# A nanobody against a FeoA-like protein

The surface covered by this nanobody consists mostly of loops, with a short helical stretch and the edges of strands, and it mixes nonpolar side chains with charged ones. It belongs to a ferrous iron transporter FeoA-like domain-containing protein from Pseudomonadota. All structures here are models, and every effect on binding comes from a computed interface score rather than an experiment.

Target sequence: MFGQQGLSHHVGHEPPTMSSPPVKGFPLMMADEGAHLRIVALHGGKGLTTRLTELGLNVGSEVRVLQRQGGGLLIARGESRIALGGGMAAKIQVAPLG

Starting nanobody: QVQLVESGGGLVQAGGSLRLSCAASGFTISTYIGHWYRQAPGKEREWVAAINASGGYTHYADSVKGRFTISRDNAKNTVYLQMNSLKPEDTAVYYCNVQRYFPGGPDIDYWGQGTQVTVSA

In silico complex, binder last:
């Protein structure tokens, strides 16, 4: 999941020397507590995607990280509070709200 | 002038330790996800470790778990990689990368120039 993007090697801050695909978001598991986020992608098979959809966690959903719990996260989606294991949280790509 | 500068690389014997630093200037690193990558000669760059912006969560490649520790000191605008129990297979140029995602804008990432780590048998 991490670090699988196109790379241009640069000394300090330099323009890229070759085109790379834009990185779309980061894993929810990497978010800080209190972050307000929008889901931009789900990385998993049909079973995981179905389960996330049943929890109301779809591309476009807005979530807030409430706290880390053991190896996972407690998040808010609207008034609902959802406990996610680390494996599920790692497969949800998010970006800051804006 | 935005810049990431790695330091702390060098030559070390197998079993030894090194601590890499990645100091940022021209911007504040505290809202960026930190990463270390490495690239051995003739090989593709590989991801080594990641740390979230607050430092509350870290993750490692299987090849380095238990031996390497990523950390950060946001007051010093710096990310670190403590490398213990070094093996010849760890020989590579080590690169610091930091990433931040902005609402409505393009993703932003910066790379350092790299620091050489050489582990002799």
């Amino acid at each position: 999941m991490f670090g699988q993007q196109g790379l241009s090697h640069h000394v300090g801050h330099e323009p890229p020397t070759m085109s790379s695909p834009p990185v779309k978001g980061f894993p929810l598991m990497m978010a800080d507590e209190g972050a307000h986020l929008r889901i931009v992608a789900l990385h998993g098979g049909k079973g995981l995607t179905t389960r996330l959809t049943e929890l109301g966690l779809n591309v476009g959903s807005e979530v807030r990280v409430l706290q880390r719990q053991g190896g996972g996260l407690l998040i808010a989606r609207g008034e609902s509070r959802i406990a996610l294991g680390g494996g599920m949280a790692a497969k949800i790509q998010v970006a800051p709200l804006g | 002038q935005v810049q990431l500068v790695e330091s702390g690389g060098g030559l070390v014997q197998a079993g030894g330790s090194l601590r890499l630093s990645c100091a940022a200037s021209g911007f504040t690193i505290s809202t960026y996800i930190g990463h270390w990558y490495r690239q051995a000669p003739g090989k593709e760059r590989e991801w080594v470790a990641a740390i979230n912006a607050s430092g509350g969560y870290t993750h490692y490649a299987d090849s380095v778990k238990g031996r390497f520790t990523i950390s950060r000191d946001n007051a010093k605008n710096t990310v670190y990689l403590q490398m213990n129990s070094l093996k010849p297979e760890d020989t590579a140029v080590y690169y610091c990368n930091v990433q931040r995602y902005f609402p409505g804008g393009p993703d932003i990432d910066y790379w350092g120039q790299g620091t050489q780590v050489t582990v002799s048998a």

Numbering runs sequentially along each chain and follows no antibody scheme. Each variant is compared with the template, the best design up to that point. Substitutions are always in the binder.

## CDR3 and the face around target Phe26

The first variant combines His35→Leu in CDR1 with Tyr101→Leu in CDR3, and predicted binding is greatly reduced. In the template, His35 rests against target Phe2, while Tyr101 covers target Gly25, Phe26 and Pro96 and hydrogen-bonds to the Gly25 backbone. Leucine offers neither a flat ring nor a polar group. The variant has no reliable pose, and either substitution could be responsible.

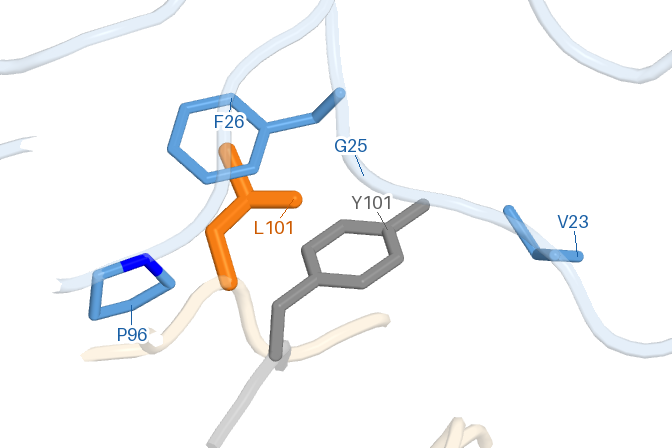
Tyr101→Leu beside target Gly25, Phe26 and Pro96, with the old side chain gray, the new one orange and target residues blue. Only one of the repeated predictions is pictured each time, with dashes for its possible hydrogen bonds; the text counts only contacts that most of the models share.

Ile33→Leu with Tyr101→Asp is far inferior by the score. Ile33 normally lies on target Phe26 and Met30, and leucine preserves its nonpolar character. Aspartate brings charge to a largely nonpolar patch and is the likelier culprit, though no dependable model confirms this.

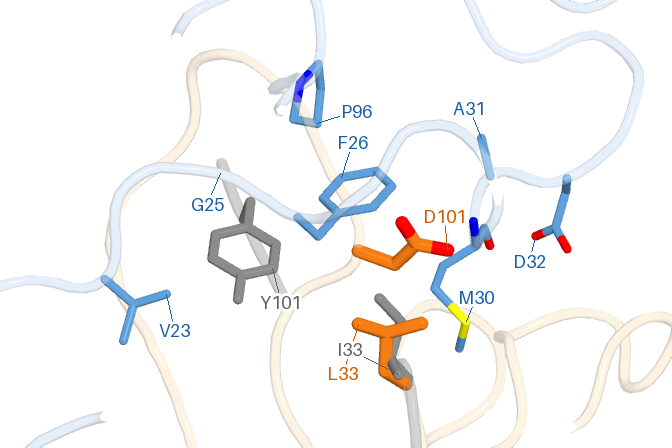
Tyr101→Asp and Ile33→Leu near target Phe26, Met30 and Pro96.

Pro103→Arg, on its own, is predicted to be very harmful. The proline nestles against Pro96, Leu97 and Gly98 at the end of the target chain. With arginine the placement becomes uncertain, which suggests that a compact ring that stiffens CDR3 suits this spot better than a long, charged chain.

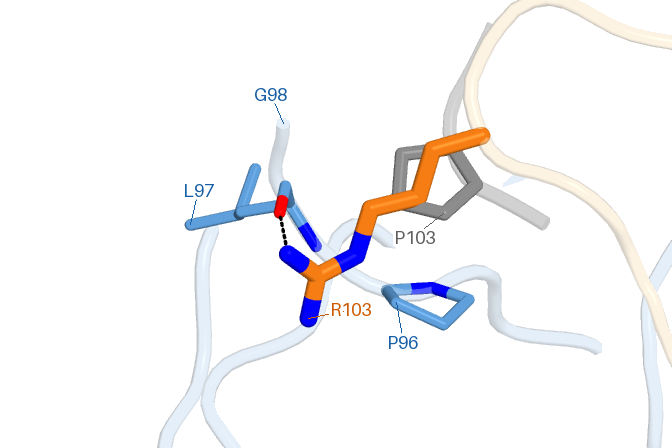
Pro103→Arg beside target Pro96, Leu97 and Gly98.

With Ile33→Trp and Asp109→Pro together, predicted binding is reduced, and the pose is in doubt. Tryptophan may be too bulky for the space over target Phe26 and Met30. Asp109 has no stable contact with the target, but proline there could distort CDR3.

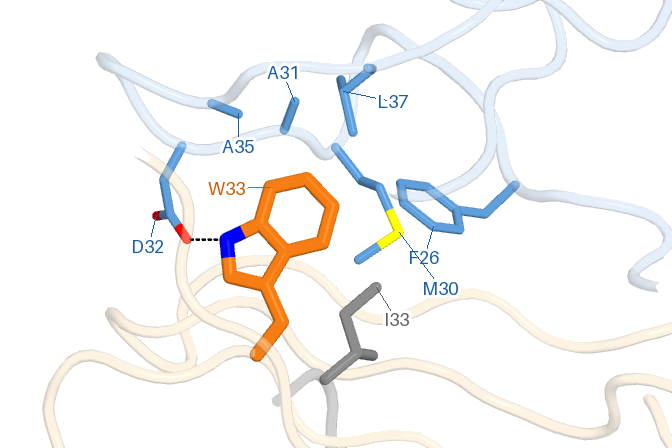
Ile33→Trp near target Phe26, Met30 and Asp32.

## CDR2 and the region around target Met30

Pairing Ile33→Trp with Tyr57→Val gives a design that is far inferior by the score. Tyr57 of CDR2 spreads across target Met29, Met30 and Arg68, a span that valine probably cannot cover. Tryptophan may again crowd position 33, but without a trustworthy pose the effects cannot be separated.

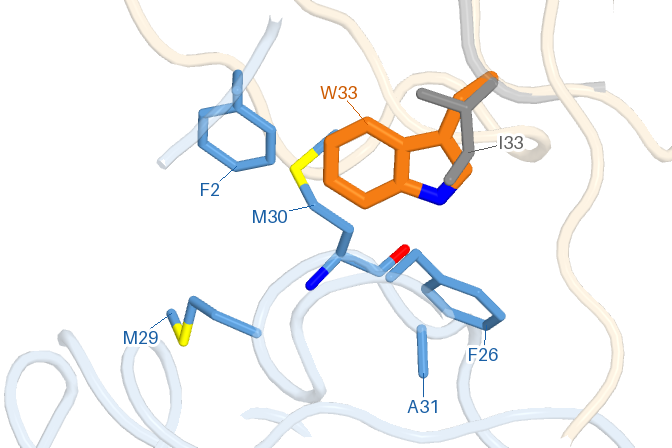
Ile33→Trp near target Phe26, Met29 and Met30.

Ser54→His with Gly56→Asp is predicted to be strongly harmful. Ser54 hydrogen-bonds to target Asp32 through both backbone and side chain, and Gly56 only grazes target Arg68. Aspartate might pair with that arginine, but it also adds negative charge near Asp32, and histidine may be too large to replace serine. No convincing complex emerges.

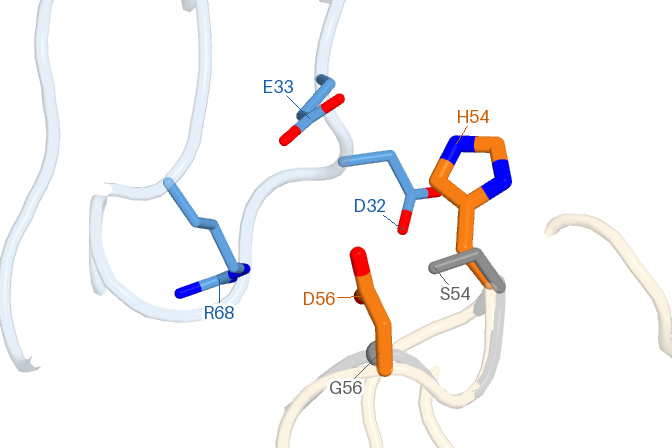
Ser54→His and Gly56→Asp near target Asp32, Glu33 and Arg68.

Gly56→Ser with Tyr101→Trp is predicted to be helpful, and this variant becomes the template. Ser56 turns a glancing contact with target Arg68 into a hydrogen bond. Trp101 lacks the tyrosine's bond to the target Gly25 backbone, but it still covers Gly25, Phe26 and Pro96 and now reaches Phe2. The pose also shifts, so neither substitution can take sole credit.

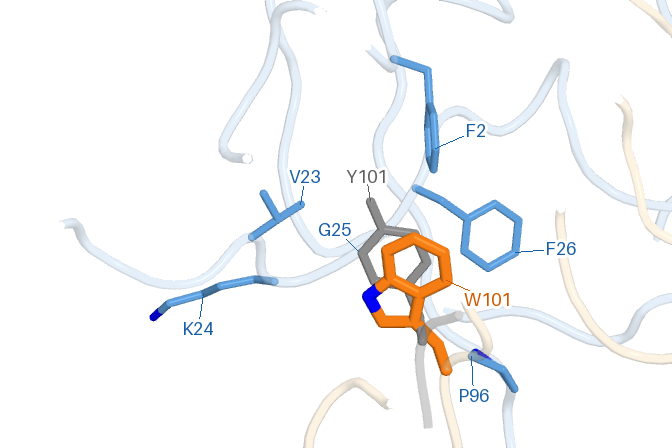
Tyr101→Trp among target Phe2, Gly25, Phe26 and Pro96.

When Ile51→Leu accompanies Ala53→Glu, predicted binding is sharply reduced. The original CDR2 residues merely brush the target, Ile51 at Met30 and Ala53 at Asp32. Repulsion between the glutamate and Asp32 is a plausible cause, although the pose is too uncertain to show it.

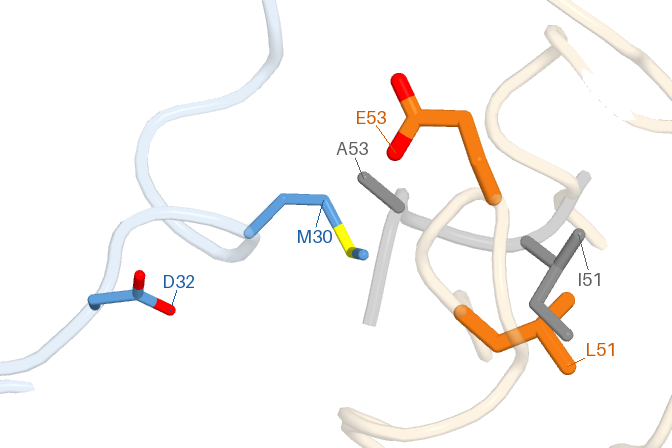
Ala53→Glu and Ile51→Leu near target Met30 and Asp32.

Tyr57→Glu alone is far inferior by the score and leaves no settled pose. Glutamate could in principle attract target Arg68, but it gives up the ring that lies across Met29, Met30 and the arginine. Broad packing appears to matter more here than a complementary charge.

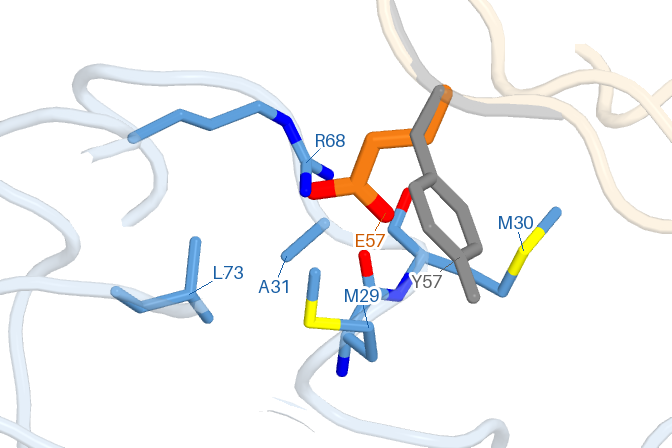
Tyr57→Glu near target Met29, Met30 and Arg68.

The single substitution Ser56→Arg is predicted to be very harmful. It replaces a small hydrogen-bonding partner of target Arg68 with a bulky group of the same charge as that arginine. Repulsion or crowding could explain why the binder is no longer placed reliably.

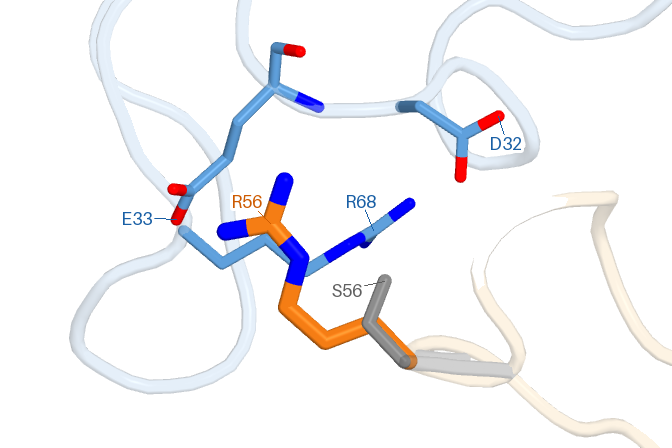
Ser56→Arg near target Asp32, Glu33 and Arg68.

For Asn52→Leu with Tyr57→His, predicted binding is much reduced. Asn52 both leans on target Met30 and hydrogen-bonds to Asp32, a bond that leucine's side chain cannot make. Histidine keeps a ring at position 57, though a smaller and more polar one. The complex is poorly defined, and both substitutions may contribute.

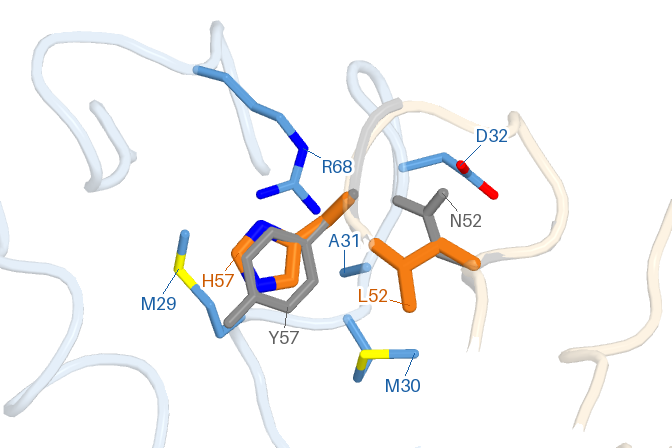
Asn52→Leu and Tyr57→His near target Met29, Met30, Asp32 and Arg68.

## Where the three loops meet the target

Ser54→Ala with Pro103→Gly is far inferior by the score. Ala54 retains the backbone hydrogen bond to target Asp32 but loses the side-chain bond. Gly103 only skims target Pro96, where proline also engaged Leu97 and Gly98. The binder shifts, and its Ile33 leaves target Phe2, a contact present in the current template.

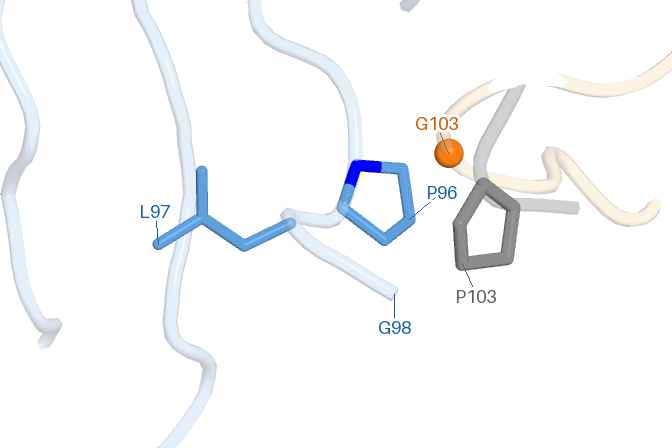
Pro103→Gly beside target Pro96, Leu97 and Gly98.

Ile51→Leu with Ser56→Asn is predicted to be harmful. Leu51 brushes target Met30 as isoleucine did, and Asn56 preserves the hydrogen bond to target Arg68. As the pose moves, binder Trp47 gains contact with target Phe2 and Ile33 loses it. These similar contacts offer no clear explanation.

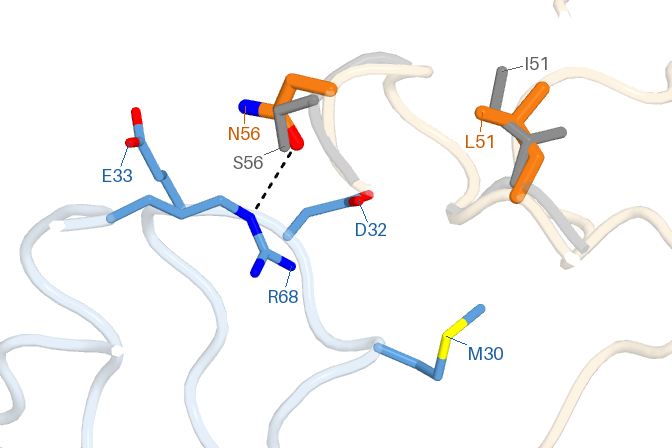
Ser56→Asn and Ile51→Leu near target Met30, Asp32 and Arg68.

With Ile33→Met and Gly104→Ala, predicted binding is improved, and both are carried into the template. Met33 stays on target Phe26 and Met30 while releasing Phe2, as does binder His35. Ala104 lightly touches target Lys24, where glycine had no steady contact. In the shifted pose, binder Ala50 meets target Met30, Asn52 hydrogen-bonds to the Met30 backbone, and Trp101 bonds to the Gly25 backbone. Flexible methionine may let the surfaces settle together, or alanine may steady CDR3.

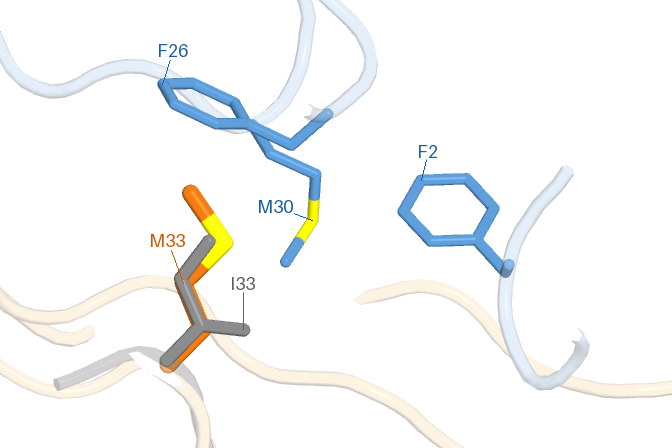
Ile33→Met beside target Phe2, Phe26 and Met30.

Trp101→Phe is superior by the score and gives the next template. Phenylalanine keeps the packing on target Gly25, Phe26 and Pro96. It cannot hydrogen-bond to the Gly25 backbone, and the bond from binder Asn52 to the target Met30 backbone also disappears. The contacts do not explain the gain, but they suggest that the ring's fit matters more than its polar group.

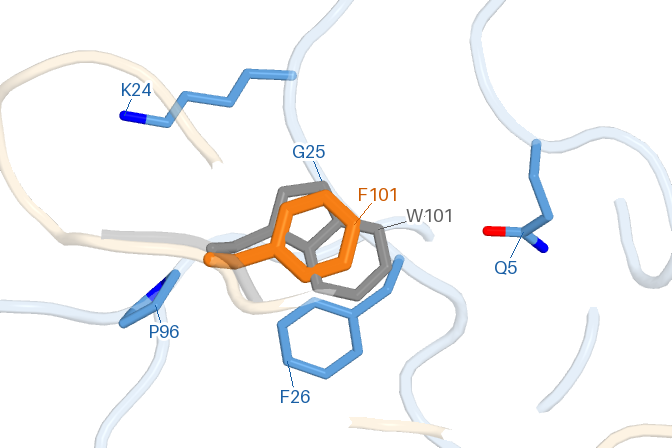
Trp101→Phe beside target Gly25, Phe26 and Pro96.

## The polar rim near target Asp32

Ser54→Asp with Ala104→Thr is predicted to be severely harmful. Aspartate sets a negative charge where serine bonded to target Asp32, making repulsion likely. Threonine adds a branched side chain near target Lys24, and with no secure pose its share is unknown.

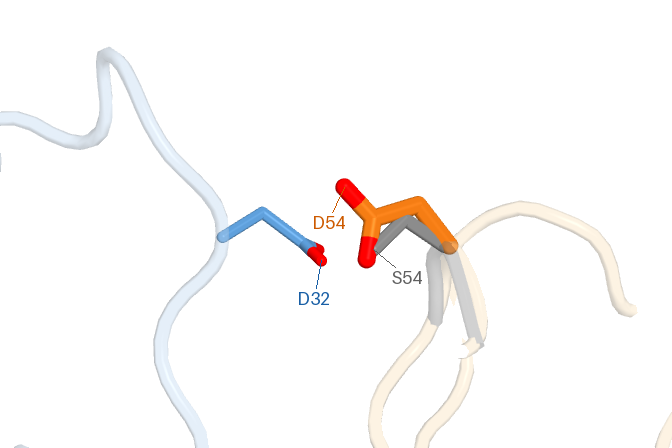
Ser54→Asp beside target Asp32.

Ile51→Arg is inferior by the score. Either residue makes only slight contact with target Met30, and the shifted pose even restores the bond from binder Asn52 to the Met30 backbone. Position 51 usually points into a nanobody's core, so the cost may come from disturbing the support for CDR2.

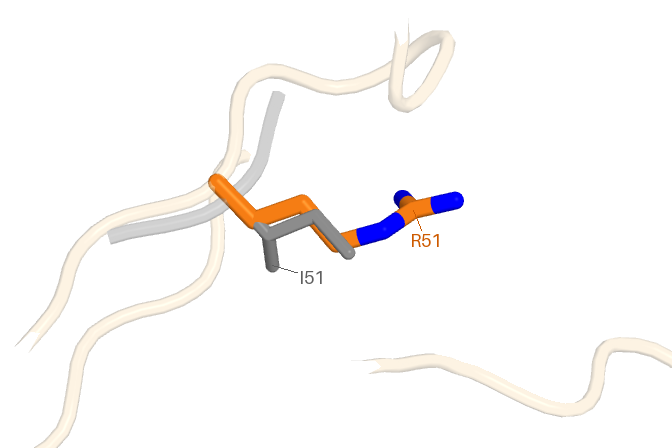
Ile51→Arg, with no target residue close enough to be drawn.

After Asn52→Met, predicted binding is greatly reduced and the pose is unreliable. Methionine might pack on target Met30, but like leucine it has no side-chain donor for Asp32. Because this substitution comes alone, it supports the need for a small polar residue at position 52.

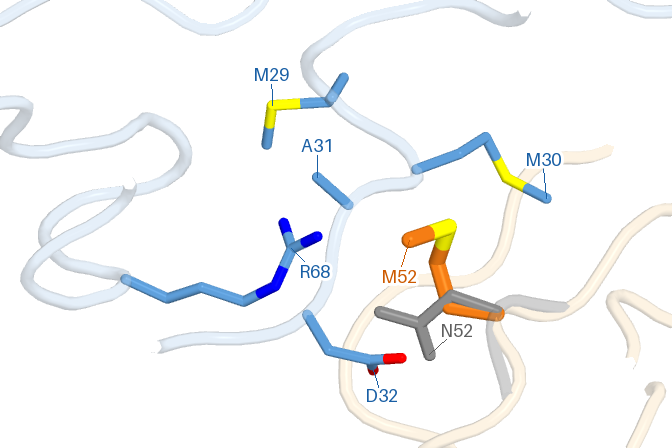
Asn52→Met near target Met29, Met30 and Asp32.

## The interface as a whole

The best design is the template produced by Trp101→Phe. Relative to the start it carries Ile33→Met, Gly56→Ser, Tyr101→Phe and Gly104→Ala. It is far superior by the score, and its interface is modelled with confidence.

Final nanobody: QVQLVESGGGLVQAGGSLRLSCAASGFTISTYMGHWYRQAPGKEREWVAAINASGSYTHYADSVKGRFTISRDNAKNTVYLQMNSLKPEDTAVYYCNVQRFFPAGPDIDYWGQGTQVTVSA

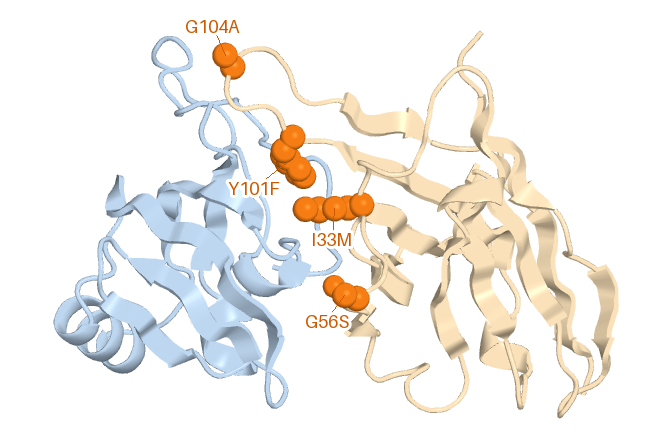
The final complex, with the target pale blue, the binder pale orange and the side chains that differ from the start as orange spheres.

The predictions favor nonpolar coverage of target Phe26, Met30 and Pro96. On the binder this means an aromatic ring at 101, preferably phenylalanine, along with proline at 103 and tyrosine at 57. Methionine at 33 and alanine at 104 are favored as a pair, and Ala50 adds packing on Met30.

Around that patch, they favor small, neutral hydrogen-bonding residues: Asn52 and Ser54 for target Asp32, and Ser56 for target Arg68. In the final model, binder Gly105 and Asp107 hold target Lys24 through a backbone hydrogen bond and a salt bridge, while His59 and Trp47 cover target Phe2 and Gly3. None of these supporting residues is tested by substitution.

The clearest things to avoid are arginine at 51, 56 or 103, glutamate at 57 and methionine at 52. Variants with acidic residues facing target Asp32, tryptophan at 33 or a nonaromatic residue at 101 also fare poorly in the predictions, though each carries a second substitution.